Antibody replacements against a dehydratase small subunit

The target is the small subunit of 2,3-dimethylmalate dehydratase from Candidatus Eubacterium avistercoris, or possibly one domain of it. Its site is a patch of helices and loops bearing both charged and hydrophobic side chains. The binder is an antibody Fv. All structures and binding outcomes here are computer predictions, not measurements.

Target sequence: MKITGRVWIFGDEINTDLIFPHSALGVSPEAQCLLCMSDNRPGWAEQVQPGDILLAGKNFGTGSSRPGAAILKRLGLGGMVAESFNGLFYRNCIGYGFAAMAIDGVTEMFKEGDIAEVDYAKGSIRNLRTGEVRYGNHLSESMLESIAAGGIEGALIARGYIPKKQ

Starting binder: VH: QVQLQQSGAELARPGASVKLSCKASGYTHHLVVISWVKQRTGQGLEWIGENFLFDWDTYHNEKFRGKATLTADKSSSTAYVQLSSLTSEDSAVYFCARRELPRAIDYWGQGTLVTVSA VL: DVLMTQTPLSLPVSLGDQASISCRSSQSLLLNRGTIRFEWYLQKPGQSPKLLIYKASNRHSGVPDRFSGSGSGTDFTLKISRVEAEDLGVYYCFQLFYLPLTFGGGTKLEIK

This is the structural model for those sequences.
């Protein structure tokens, strides 16, 4: 699974209350995605285009169990790369079908607006402006299958563990 | 170009069920949401619900709980609405409409006429 | 449910007139800076609805600039600077901020 897109760069310790702010509670899914990061970076979500790539520092997704993976996916991001993740948040990304991978030092490789090429199967990211490449923890075959199926429910249907939805 | 192909007109008797389809094609990315909208003759528009074709979420208007069941086949990019226990109140045109998140609804199908008569 | 109240229900005009259509929501549709999920649609007789305005004020591609949208919070307005025959039909406002998503009752723009 390889994606190419314009990067957005966030810092360390981006928690689920920043990803999914309180103001997004109780609103439609159409509105929730536009409220992503509205407390720490107002107006950012409206600038995101389909296929954009989110880069972040250490401990992305700490805090509550708010559905931050869903809001990031629905915003149109093609995937993300962080220096490190909260473990539960990482599993929620994969389970919801949102590609996420850890690569040390990734935010230092880029300026916002640079184009990245991310290969989740090889565990690599390339900055197309500079040519720099870094490697990190690739996604397993089962994780890639989950993402391709739209999340863990889709992967279970494809394997015959639960019936197809009509 | 973007296309929404809706299934053909339905003539049904009270108490029956019908299943309407809406096939989406030509979209620029996979973040497609298909909404269903009911319009009775000479009346306004009512949102029934929507399918997210890129994940497993479906959202329903509670007014249509038990009446309309929304499903999708992601491999064929097709959304469905099944209307149950039909009455004359269900006679209407049913539109599907496409949005690519986070954008507005930018394309509507031609509508499917459902006629319920004894 | 968010109630969307359109006024007037019927708006008779002569060609070339300015027209103004109002839509009021029962709840504010603005929870944060600039986040608005409000749209205007035109449905011509026998046709599907077509998007005119999104985010309250942005014209959809191909929509003539005689159409303009404004408003925020609870009060929204669609204006047509000079009505043409192709503008006749029923106008609907639509909110996508709260579930269930809801349309206004419609405003019929018709020749006087």
């Amino acid at each position: 699974m390889k994606i190419t897109g314009r990067v957005w760069i966030f810092g360390d310790e981006i928690n689920t209350d920043l990803i999914f702010p309180h103001s997004a509670l109780g609103v439609s899914p159409e509105a929730q995605c536009l409220l992503c990061m509205s407390d720490n970076r107002p107006g950012w979500a409206e600038q995101v285009q389909p296929g954009d790539i989110l880069l972040a520092g250490k401990n992305f997704g700490t805090g509550s169990s708010r559905p931050g993976a869903a809001i990031l996916k629905r915003l149109g991001l093609g995937g993300m790369v962080a220096e490190s993740f909260n473990g539960l948040f990482y599993r929620n990304c994969i389970g919801y079908g949102f590609a996420a991978m850890a690569i040390d030092g990734v935010t230092e490789m880029f300026k916002e607006g640079d184009i990245a090429e991310v290969d989740y199967a090889k565990g690599s990211i390339r900055n197309l402006r500079t040519g720099e490449v870094r490697y990190g923890n690739h996604l397993s075959e089962s994780m890639l299958e989950s993402i391709a199926a739209g999340g863990i429910e889709g992967a279970l249907i494809a394997r015959g563990y639960i019936p197809k939805k009509q | 170009q973007v296309q929404l192909q809706q299934s053909g007109a339905e003539l049904a008797r009270p108490g029956a069920s019908v299943k309407l389809s809406c096939k989406a094609s030509g979209y620029t990315h996979h973040l497609v949401v298909i909404s269903w909208v009911k319009q009775r003759t000479g009346q306004g528009l009512e949102w029934i619900g929507e399918n997210f074709l890129f994940d497993w979420d479906t959202y329903h208007n509670e007014k249509f709980r038990g009446k309309a069941t929304l499903t999708a086949d992601k491999s064929s990019s097709t959304a469905y609405v099944q209307l149950s226990s039909l009455t004359s109140e269900d006679s209407a045109v049913y539109f599907c409409a496409r949005r690519e998140l986070p954008r507005a609804i930018d394309y509507w199908g031609q509508g499917t006429l459902v006629t319920v008569s004894a | 449910d968010v109630l969307m109240t359109q006024t007037p229900l019927s708006l008779p005009v002569s060609l070339g007139d300015q027209a103004s259509i109002s839509c009021r929501s029962s709840q504010s549709l603005l929870l944060n800076r600039g986040t608005i999920r409000f749209e205007w649609y035109l449905q011509k007789p026998g046709q599907s609805p077509k998007l005119l305005i999104y985010k309250a004020s942005n014209r959809h591609s191909g929509v003539p600039d005689r159409f303009s949208g404004s408003g925020s919070g609870t009060d929204f307005t669609l204006k047509i600077s000079r009505v043409e025959a192709e503008d006749l039909g029923v106008y609907y406002c639509f909110q996508l901020f709260y579930l269930p998503l809801t349309f206004g009752g419609g405003t019929k723009l018709e020749i006087k």

Binder residues are marked HC (heavy chain) or LC (light chain), and unmarked residues belong to the target. Numbering is sequential along each chain rather than by an antibody scheme. HC 29–33 lie in CDR-H1, HC 50–59 in CDR-H2 and HC 99–103 in CDR-H3. LC 31–37 lie in CDR-L1, LC 55 in CDR-L2 and LC 96–101 in CDR-L3.

Each round modifies the template, the best design so far, and is compared with it. Replacements come in groups, so explanations are inferences.

1. HC p.Glu50Ser removes an acid near Glu30, and HC p.Phe52Tyr alters a ring against Pro29 and Arg74. HC p.Asp57Phe replaces a salt-bridge partner of Arg74, and LC p.Leu96Tyr changes a neighbor of Ser28 and Glu30. Would you say these weaken or strengthen the predicted grip? They weaken it greatly, and the template stays. HC Tyr52 hydrogen-bonds to the Pro29 backbone, but the salt bridge goes and HC Phe54 leaves Lys73 and Arg74. The added aromatic bulk may displace CDR-H2.

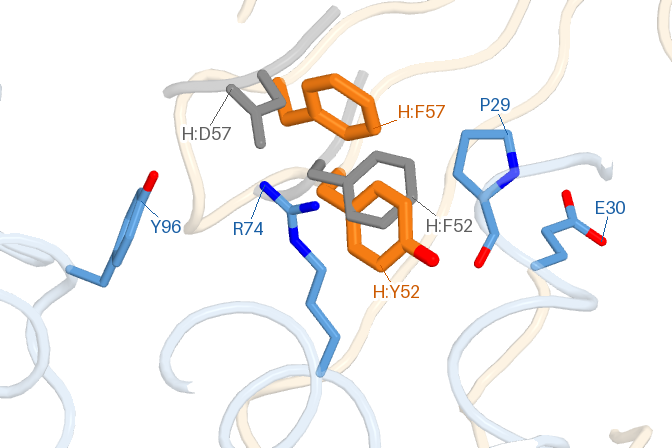
HC p.Asp57Phe and HC p.Phe52Tyr beside Pro29, Glu30, Arg74 and Tyr96, with old side chains gray, new ones orange and target residues blue. Throughout, dashed lines are the polar contacts of just the one model drawn; the text counts only contacts that most of the models share.

2. HC p.Phe52Leu removes the ring against Pro29 and Arg74, HC p.Leu101Phe enlarges a residue touching Glu30 and Arg74, and LC p.Thr35Glu changes a contact with Leu34. Does this variant outperform the template in predicted binding? No, it falls far short and is dropped. HC Leu52 keeps only Arg74, while HC Phe101 also reaches Pro29 and Cys33. LC Glu35 lies against Glu46, where like charges probably repel.

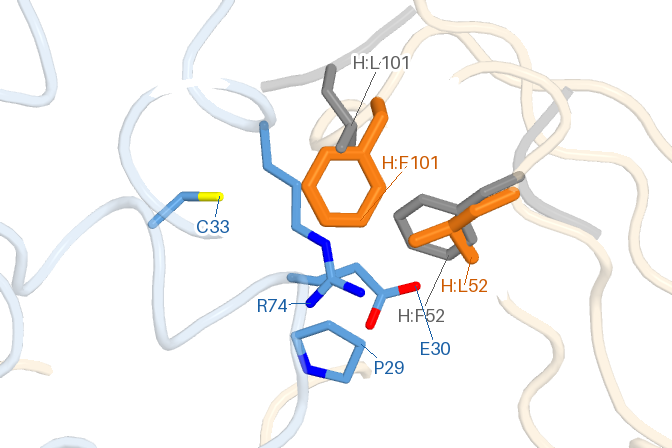
HC p.Leu101Phe and HC p.Phe52Leu beside Pro29, Glu30, Cys33 and Arg74.

3. HC p.Leu31Gln changes a contact with Gly76, and LC p.Arg37Glu reverses the charge of a residue bonded to the Glu30 backbone. LC p.Phe97Leu alters contacts with Val27 and Ala31, and LC p.Leu99Asp those with Ser28 and Pro29. Is modelled binding tightened or loosened? Greatly loosened, by the look of it, so the template stands. HC Gln31 bonds to the Lys73 backbone, but LC Glu37 retains only Leu34 and LC Asp99 sits near Glu30. New acids likely suit this partly hydrophobic, partly acidic surface poorly.

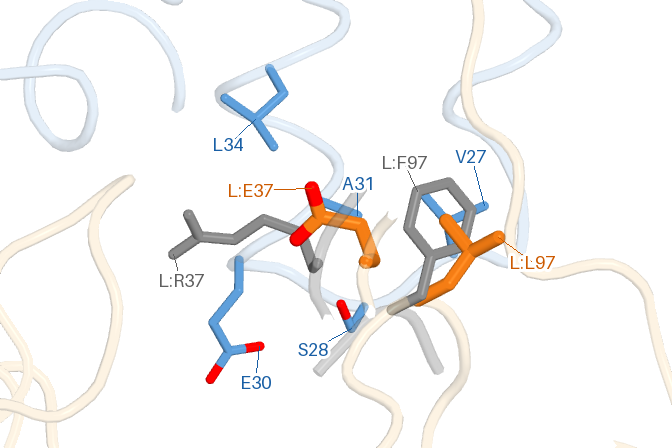
LC p.Phe97Leu and LC p.Arg37Glu beside Val27, Ser28, Glu30, Ala31 and Leu34.

4. HC p.Leu31Thr shortens the residue at Gly76, HC p.Phe52Thr removes the ring at Pro29 and Arg74, and LC p.Phe97Tyr adds a hydroxyl to the ring at Val27 and Ala31. What happens to predicted affinity? It falls sharply, and nothing is kept. HC Thr31 and LC Tyr97 preserve the old contacts, but HC Thr52 makes no lasting one and HC Trp56 loses Ala149, Gly154 and Ile157. A small polar residue at HC 52 may support the loop poorly.

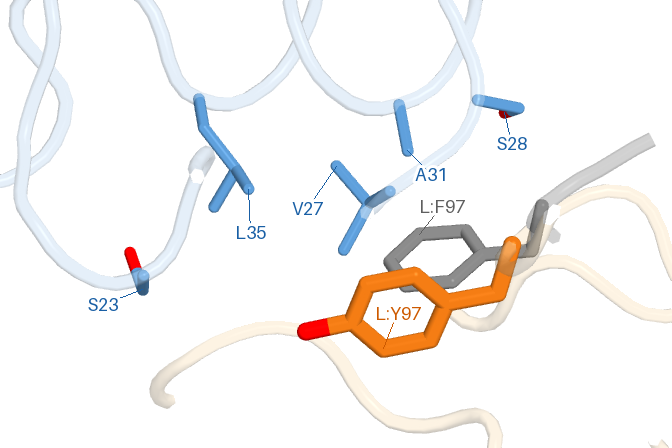
LC p.Phe97Tyr beside Val27, Ser28 and Ala31.

5. HC p.Leu31Ile reshapes the Gly76 contact, and HC p.Trp56Tyr replaces the ring meeting Ala149, Gly154 and Ile157. HC p.Asp57Thr removes a partner of Arg74 and Tyr96, and LC p.Leu99Met changes the residue at Ser28 and Pro29. Do these weaken or strengthen the computed grip? Neither: it is essentially unchanged, as is the template. HC Tyr56 and HC Thr57 only graze the target, while HC Ile31 meets Lys73 and Arg74 and LC Met99 holds its place. The lost contacts may be dispensable, or offset by gains.

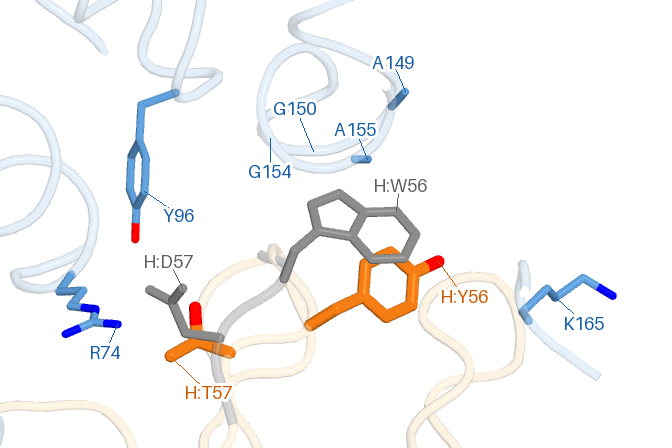
HC p.Trp56Tyr and HC p.Asp57Thr beside Arg74, Tyr96, Ala149, Gly154 and Lys165.

6. HC p.Arg99His replaces a salt-bridge partner of Glu30, HC p.Arg103Tyr a residue skimming Pro50, and LC p.Arg37His one bonded to the Glu30 backbone. Is this variant predicted to outperform the template? No, it underperforms and is set aside. HC His99 hydrogen-bonds to Glu30, HC Tyr103 bonds to the Glu46 backbone, and LC His37 rests on Glu30, Ala31 and Leu34. Shedding so much positive charge near these acids may be the cost.

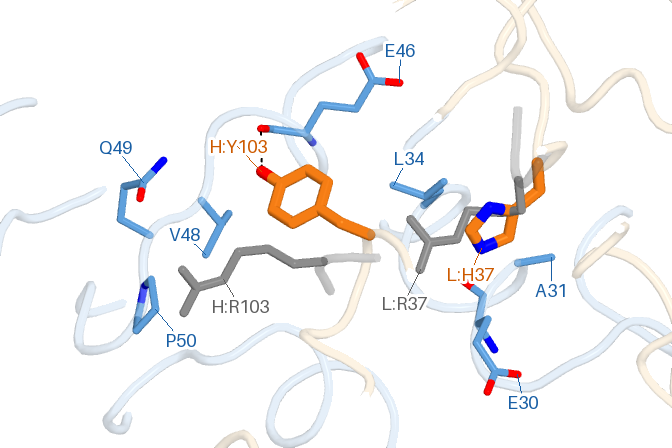
LC p.Arg37His and HC p.Arg103Tyr beside Glu30, Leu34, Glu46 and Pro50.

7. HC p.Leu101Ala trims a contact with Glu30 and Arg74, LC p.Leu31Ile changes a residue without a stable partner, and LC p.Leu96Ile alters one meeting Ser28 and Glu30. Is predicted binding tightened or loosened? Seemingly neither, so the template remains. HC Ala101 only brushes Arg74, LC Ile31 reaches Leu35, and LC Ile96 keeps the backbone bond to Ser28. Bulk at HC 101 appears unnecessary.

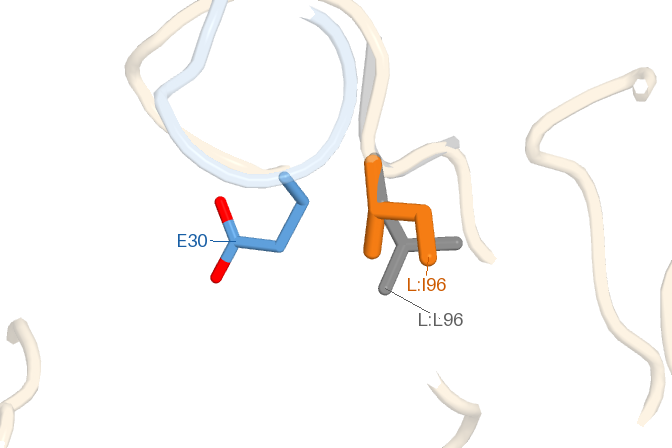
LC p.Leu96Ile beside Glu30.

8. HC p.Asp57Gly removes the side chain bound to Arg74 and Tyr96, HC p.Leu101Ile reshapes the contact with Glu30 and Arg74, and LC p.Tyr98Asn replaces a ring against Val27. What happens to computed affinity? It falls, and the variant is dropped. HC Ile101 meets Glu30 and Cys33, but HC Gly57 and LC Asn98 scarcely reach the target. Since threonine at HC 57 was tolerated, glycine's flexibility or the lost cover on Val27 may matter more than the salt bridge.

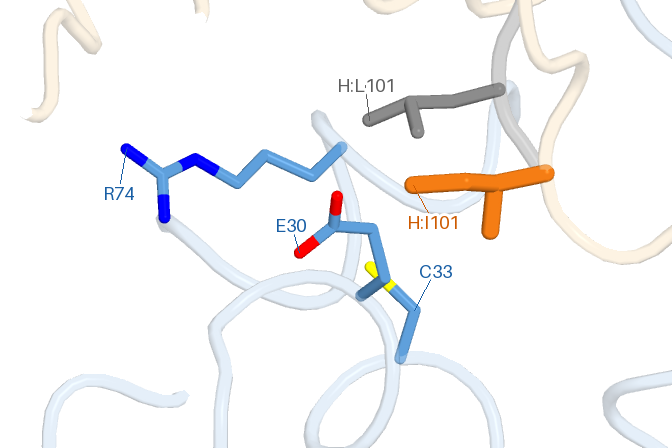
HC p.Leu101Ile beside Glu30, Cys33 and Arg74.

9. HC p.Leu31Arg lengthens the residue at Gly76, and LC p.Arg37Leu replaces one meeting Glu30, Ala31 and Leu34. LC p.Phe97Leu removes the ring at Val27 and Ala31, and LC p.Leu101Tyr enlarges a residue skimming Ser28 and Glu30. Would you expect a weaker or stronger grip? The predicted grip strengthens, and this becomes the template. HC Arg31 bonds to the backbones of Val48 and Leu75, plausibly through its long reach. LC Leu37 offers a hydrophobic match for Ala31 and Leu34, LC Leu97 keeps the Ser28 backbone bonds, and LC Tyr101 leans on Ser28.

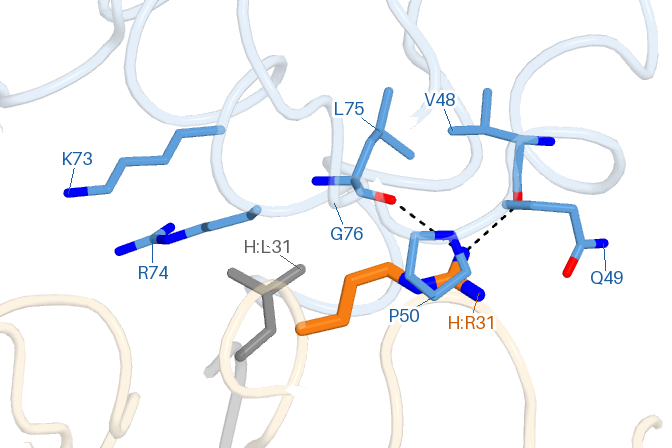
HC p.Leu31Arg beside Val48, Gln49, Pro50, Leu75 and Gly76.

10. HC p.Phe52Leu removes the ring at Pro29 and Arg74, and HC p.Pro102Ile changes a contact with Leu34 and Leu75. LC p.Arg33Thr shortens a residue engaging Ser38, Asp39 and Pro42. Does this variant outperform the template in modelled binding? Yes, and all these replacements carry forward. HC Ile102 lies against Leu34 and Glu46, and HC Asp55 gains a salt bridge to Lys73. HC Leu52 and LC Thr33 make only faint contact, so the contacts explain the gain incompletely.

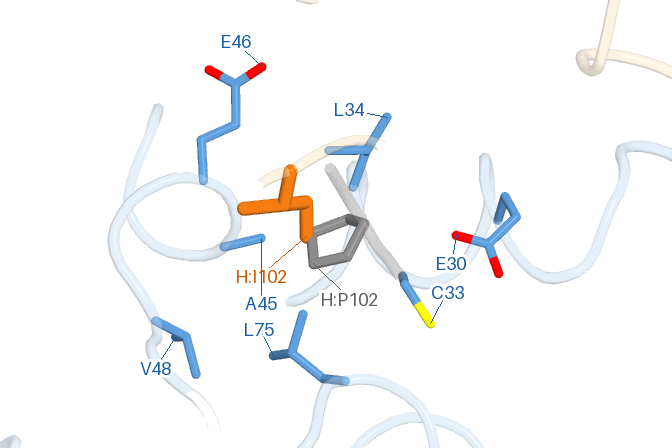
HC p.Pro102Ile beside Leu34, Glu46 and Leu75.

11. HC p.Val33Ala and HC p.Leu52Phe change residues that graze Arg74. LC p.Leu31Phe enlarges a contact with Leu34 and Leu35, and LC p.Lys55Asp reverses the charge of a salt-bridge partner of Glu46. Is predicted binding tightened or loosened? Loosened, it seems, and the template stays. HC Phe52 regains Pro29 and LC Phe31 adds Ala31, but HC Ala33 and LC Asp55 lose touch. Giving up the positive charge facing Glu46 is a likely cause.

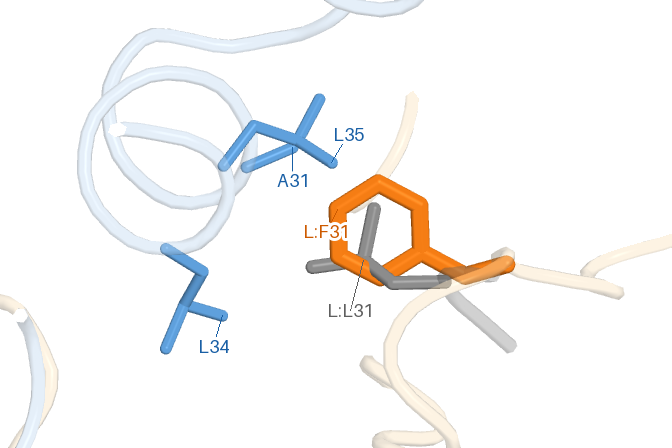
LC p.Leu31Phe beside Ala31, Leu34 and Leu35.

12. HC p.Ile102Thr changes the residue against Leu34 and Glu46, LC p.Asn32Ser shortens one bonded to Ser23, and LC p.Leu97Met alters the Val27 contact. What happens to predicted affinity? It holds steady, and the template is retained. All these side-chain contacts fade, suggesting that none is essential. LC Met97 still bonds to Ser28 through its backbone, as does every residue tried there.

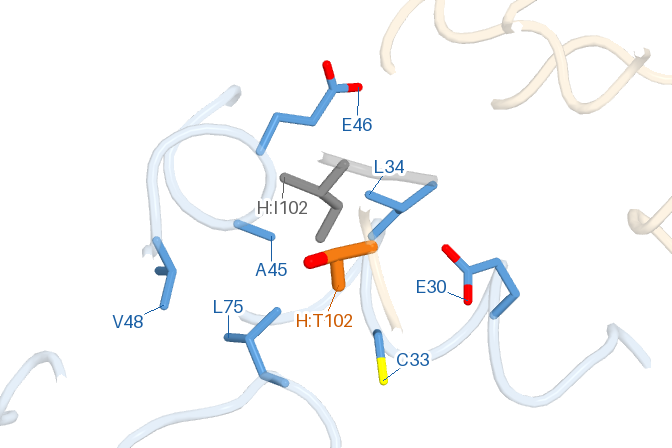
HC p.Ile102Thr beside Leu34 and Glu46.

13. HC p.His29Ser shrinks a contact with Pro50, while HC p.Val33Leu and HC p.Glu100Asp change residues skimming Arg74 and Pro50, respectively. LC p.Leu31Arg puts a charge on the residue covering Leu34 and Leu35. Is the computed grip weakened or strengthened? Weakened, so nothing carries forward. HC Ser29 only brushes Pro50, and HC Leu33 and HC Asp100 approach Glu30. LC Arg31 leaves the leucines for the backbones of Ser23 and Leu25. Lost hydrophobic cover and repulsion between acids probably both contribute.

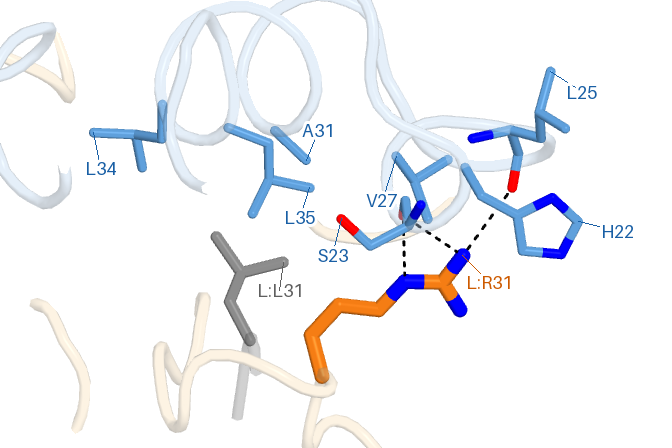
LC p.Leu31Arg beside Ser23, Leu25, Val27, Leu34 and Leu35.

14. HC p.Arg31Pro replaces the residue against Gly76, and LC p.Thr33Asn one grazing Leu35 and Ser38. LC p.Leu37Phe enlarges the contact with Ala31 and Leu34, and LC p.Leu99Ile reshapes that with Ser28 and Pro29. Is this variant expected to outperform the template? No, it underperforms and is discarded. LC Asn33 meets Leu35 and LC Phe37 adds Glu30, but LC Ile99 loses Ser28. HC Pro31 hardly reaches the target, and its rigid ring may distort CDR-H1.

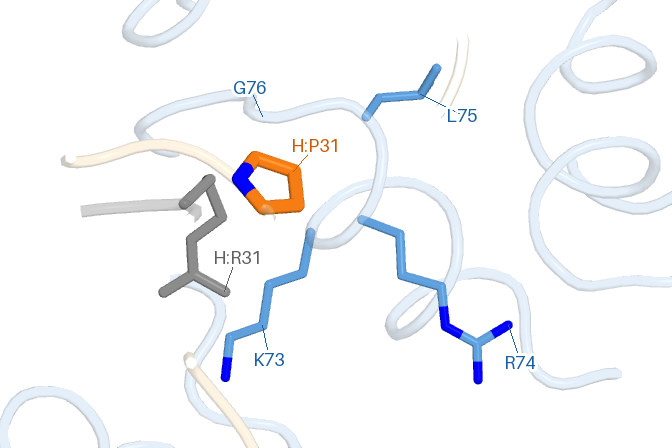
HC p.Arg31Pro beside Lys73, Arg74, Leu75 and Gly76.

15. HC p.His29Ser shrinks the Pro50 contact, HC p.Leu101Val shortens a residue now touching Leu34, and LC p.Thr35Ile removes a hydroxyl bonded to Glu46. Is predicted binding tightened or loosened? Tightened, by the look of it, and this becomes the template. HC Ser29 keeps Pro50, HC Val101 fits against Cys33 and Arg74, and LC Ile35 covers Leu34 and Glu46. HC Arg31 recovers its bonds to the Val48 and Leu75 backbones. A closer hydrophobic fit around Cys33 and Leu34 may explain the gain.

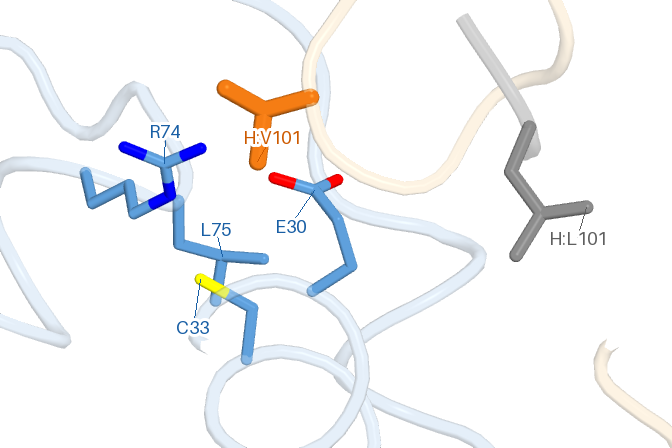
HC p.Leu101Val beside Glu30, Cys33, Arg74 and Leu75, with the old binder overlaid on the new pose.

The best design overall combines the replacements from rounds 9, 10 and 15. It is predicted to bind far better than the starting binder, with a confidently modelled interface.

Final binder: VH: QVQLQQSGAELARPGASVKLSCKASGYTSHRVVISWVKQRTGQGLEWIGENLLFDWDTYHNEKFRGKATLTADKSSSTAYVQLSSLTSEDSAVYFCARREVIRAIDYWGQGTLVTVSA VL: DVLMTQTPLSLPVSLGDQASISCRSSQSLLLNTGIILFEWYLQKPGQSPKLLIYKASNRHSGVPDRFSGSGSGTDFTLKISRVEAEDLGVYYCFQLLYLPYTFGGGTKLEIK

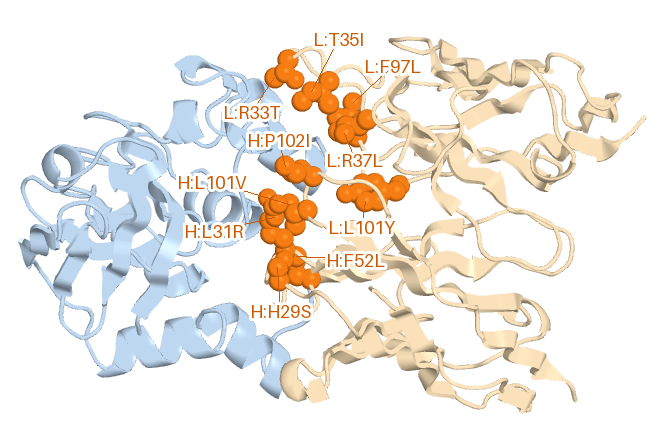
The whole final complex, with the target pale blue, the binder pale orange and side chains that differ from the start as orange spheres.

For this target, the predictions favor aliphatic side chains at LC 31, LC 35, LC 37 and HC 102, covering Leu34 and its neighbors. They favor arginine at HC 31, reaching the Val48 and Leu75 backbones, and a compact residue at HC 101 beside Cys33. CDR-L3 holds Ser28 through backbone bonds, with LC Tyr98 on Val27 and LC Leu99 on Pro29. Complementary charges complete the modelled interface: LC Lys55 faces Glu46, HC Arg99 faces Glu30, and HC Asp55 and HC Asp57 face Lys73 and Arg74.

The predictions most consistently disfavor new acids near Glu30 or Glu46. More tentatively, they disfavor proline at HC 31, glycine at HC 57, arginine at LC 31 and added aromatic bulk near Arg74. Each preference comes from grouped replacements: HC p.Phe52Leu, LC p.Phe97Leu and HC p.His29Ser all appear in both gains and losses, so a side chain is best judged with the changes that accompany it.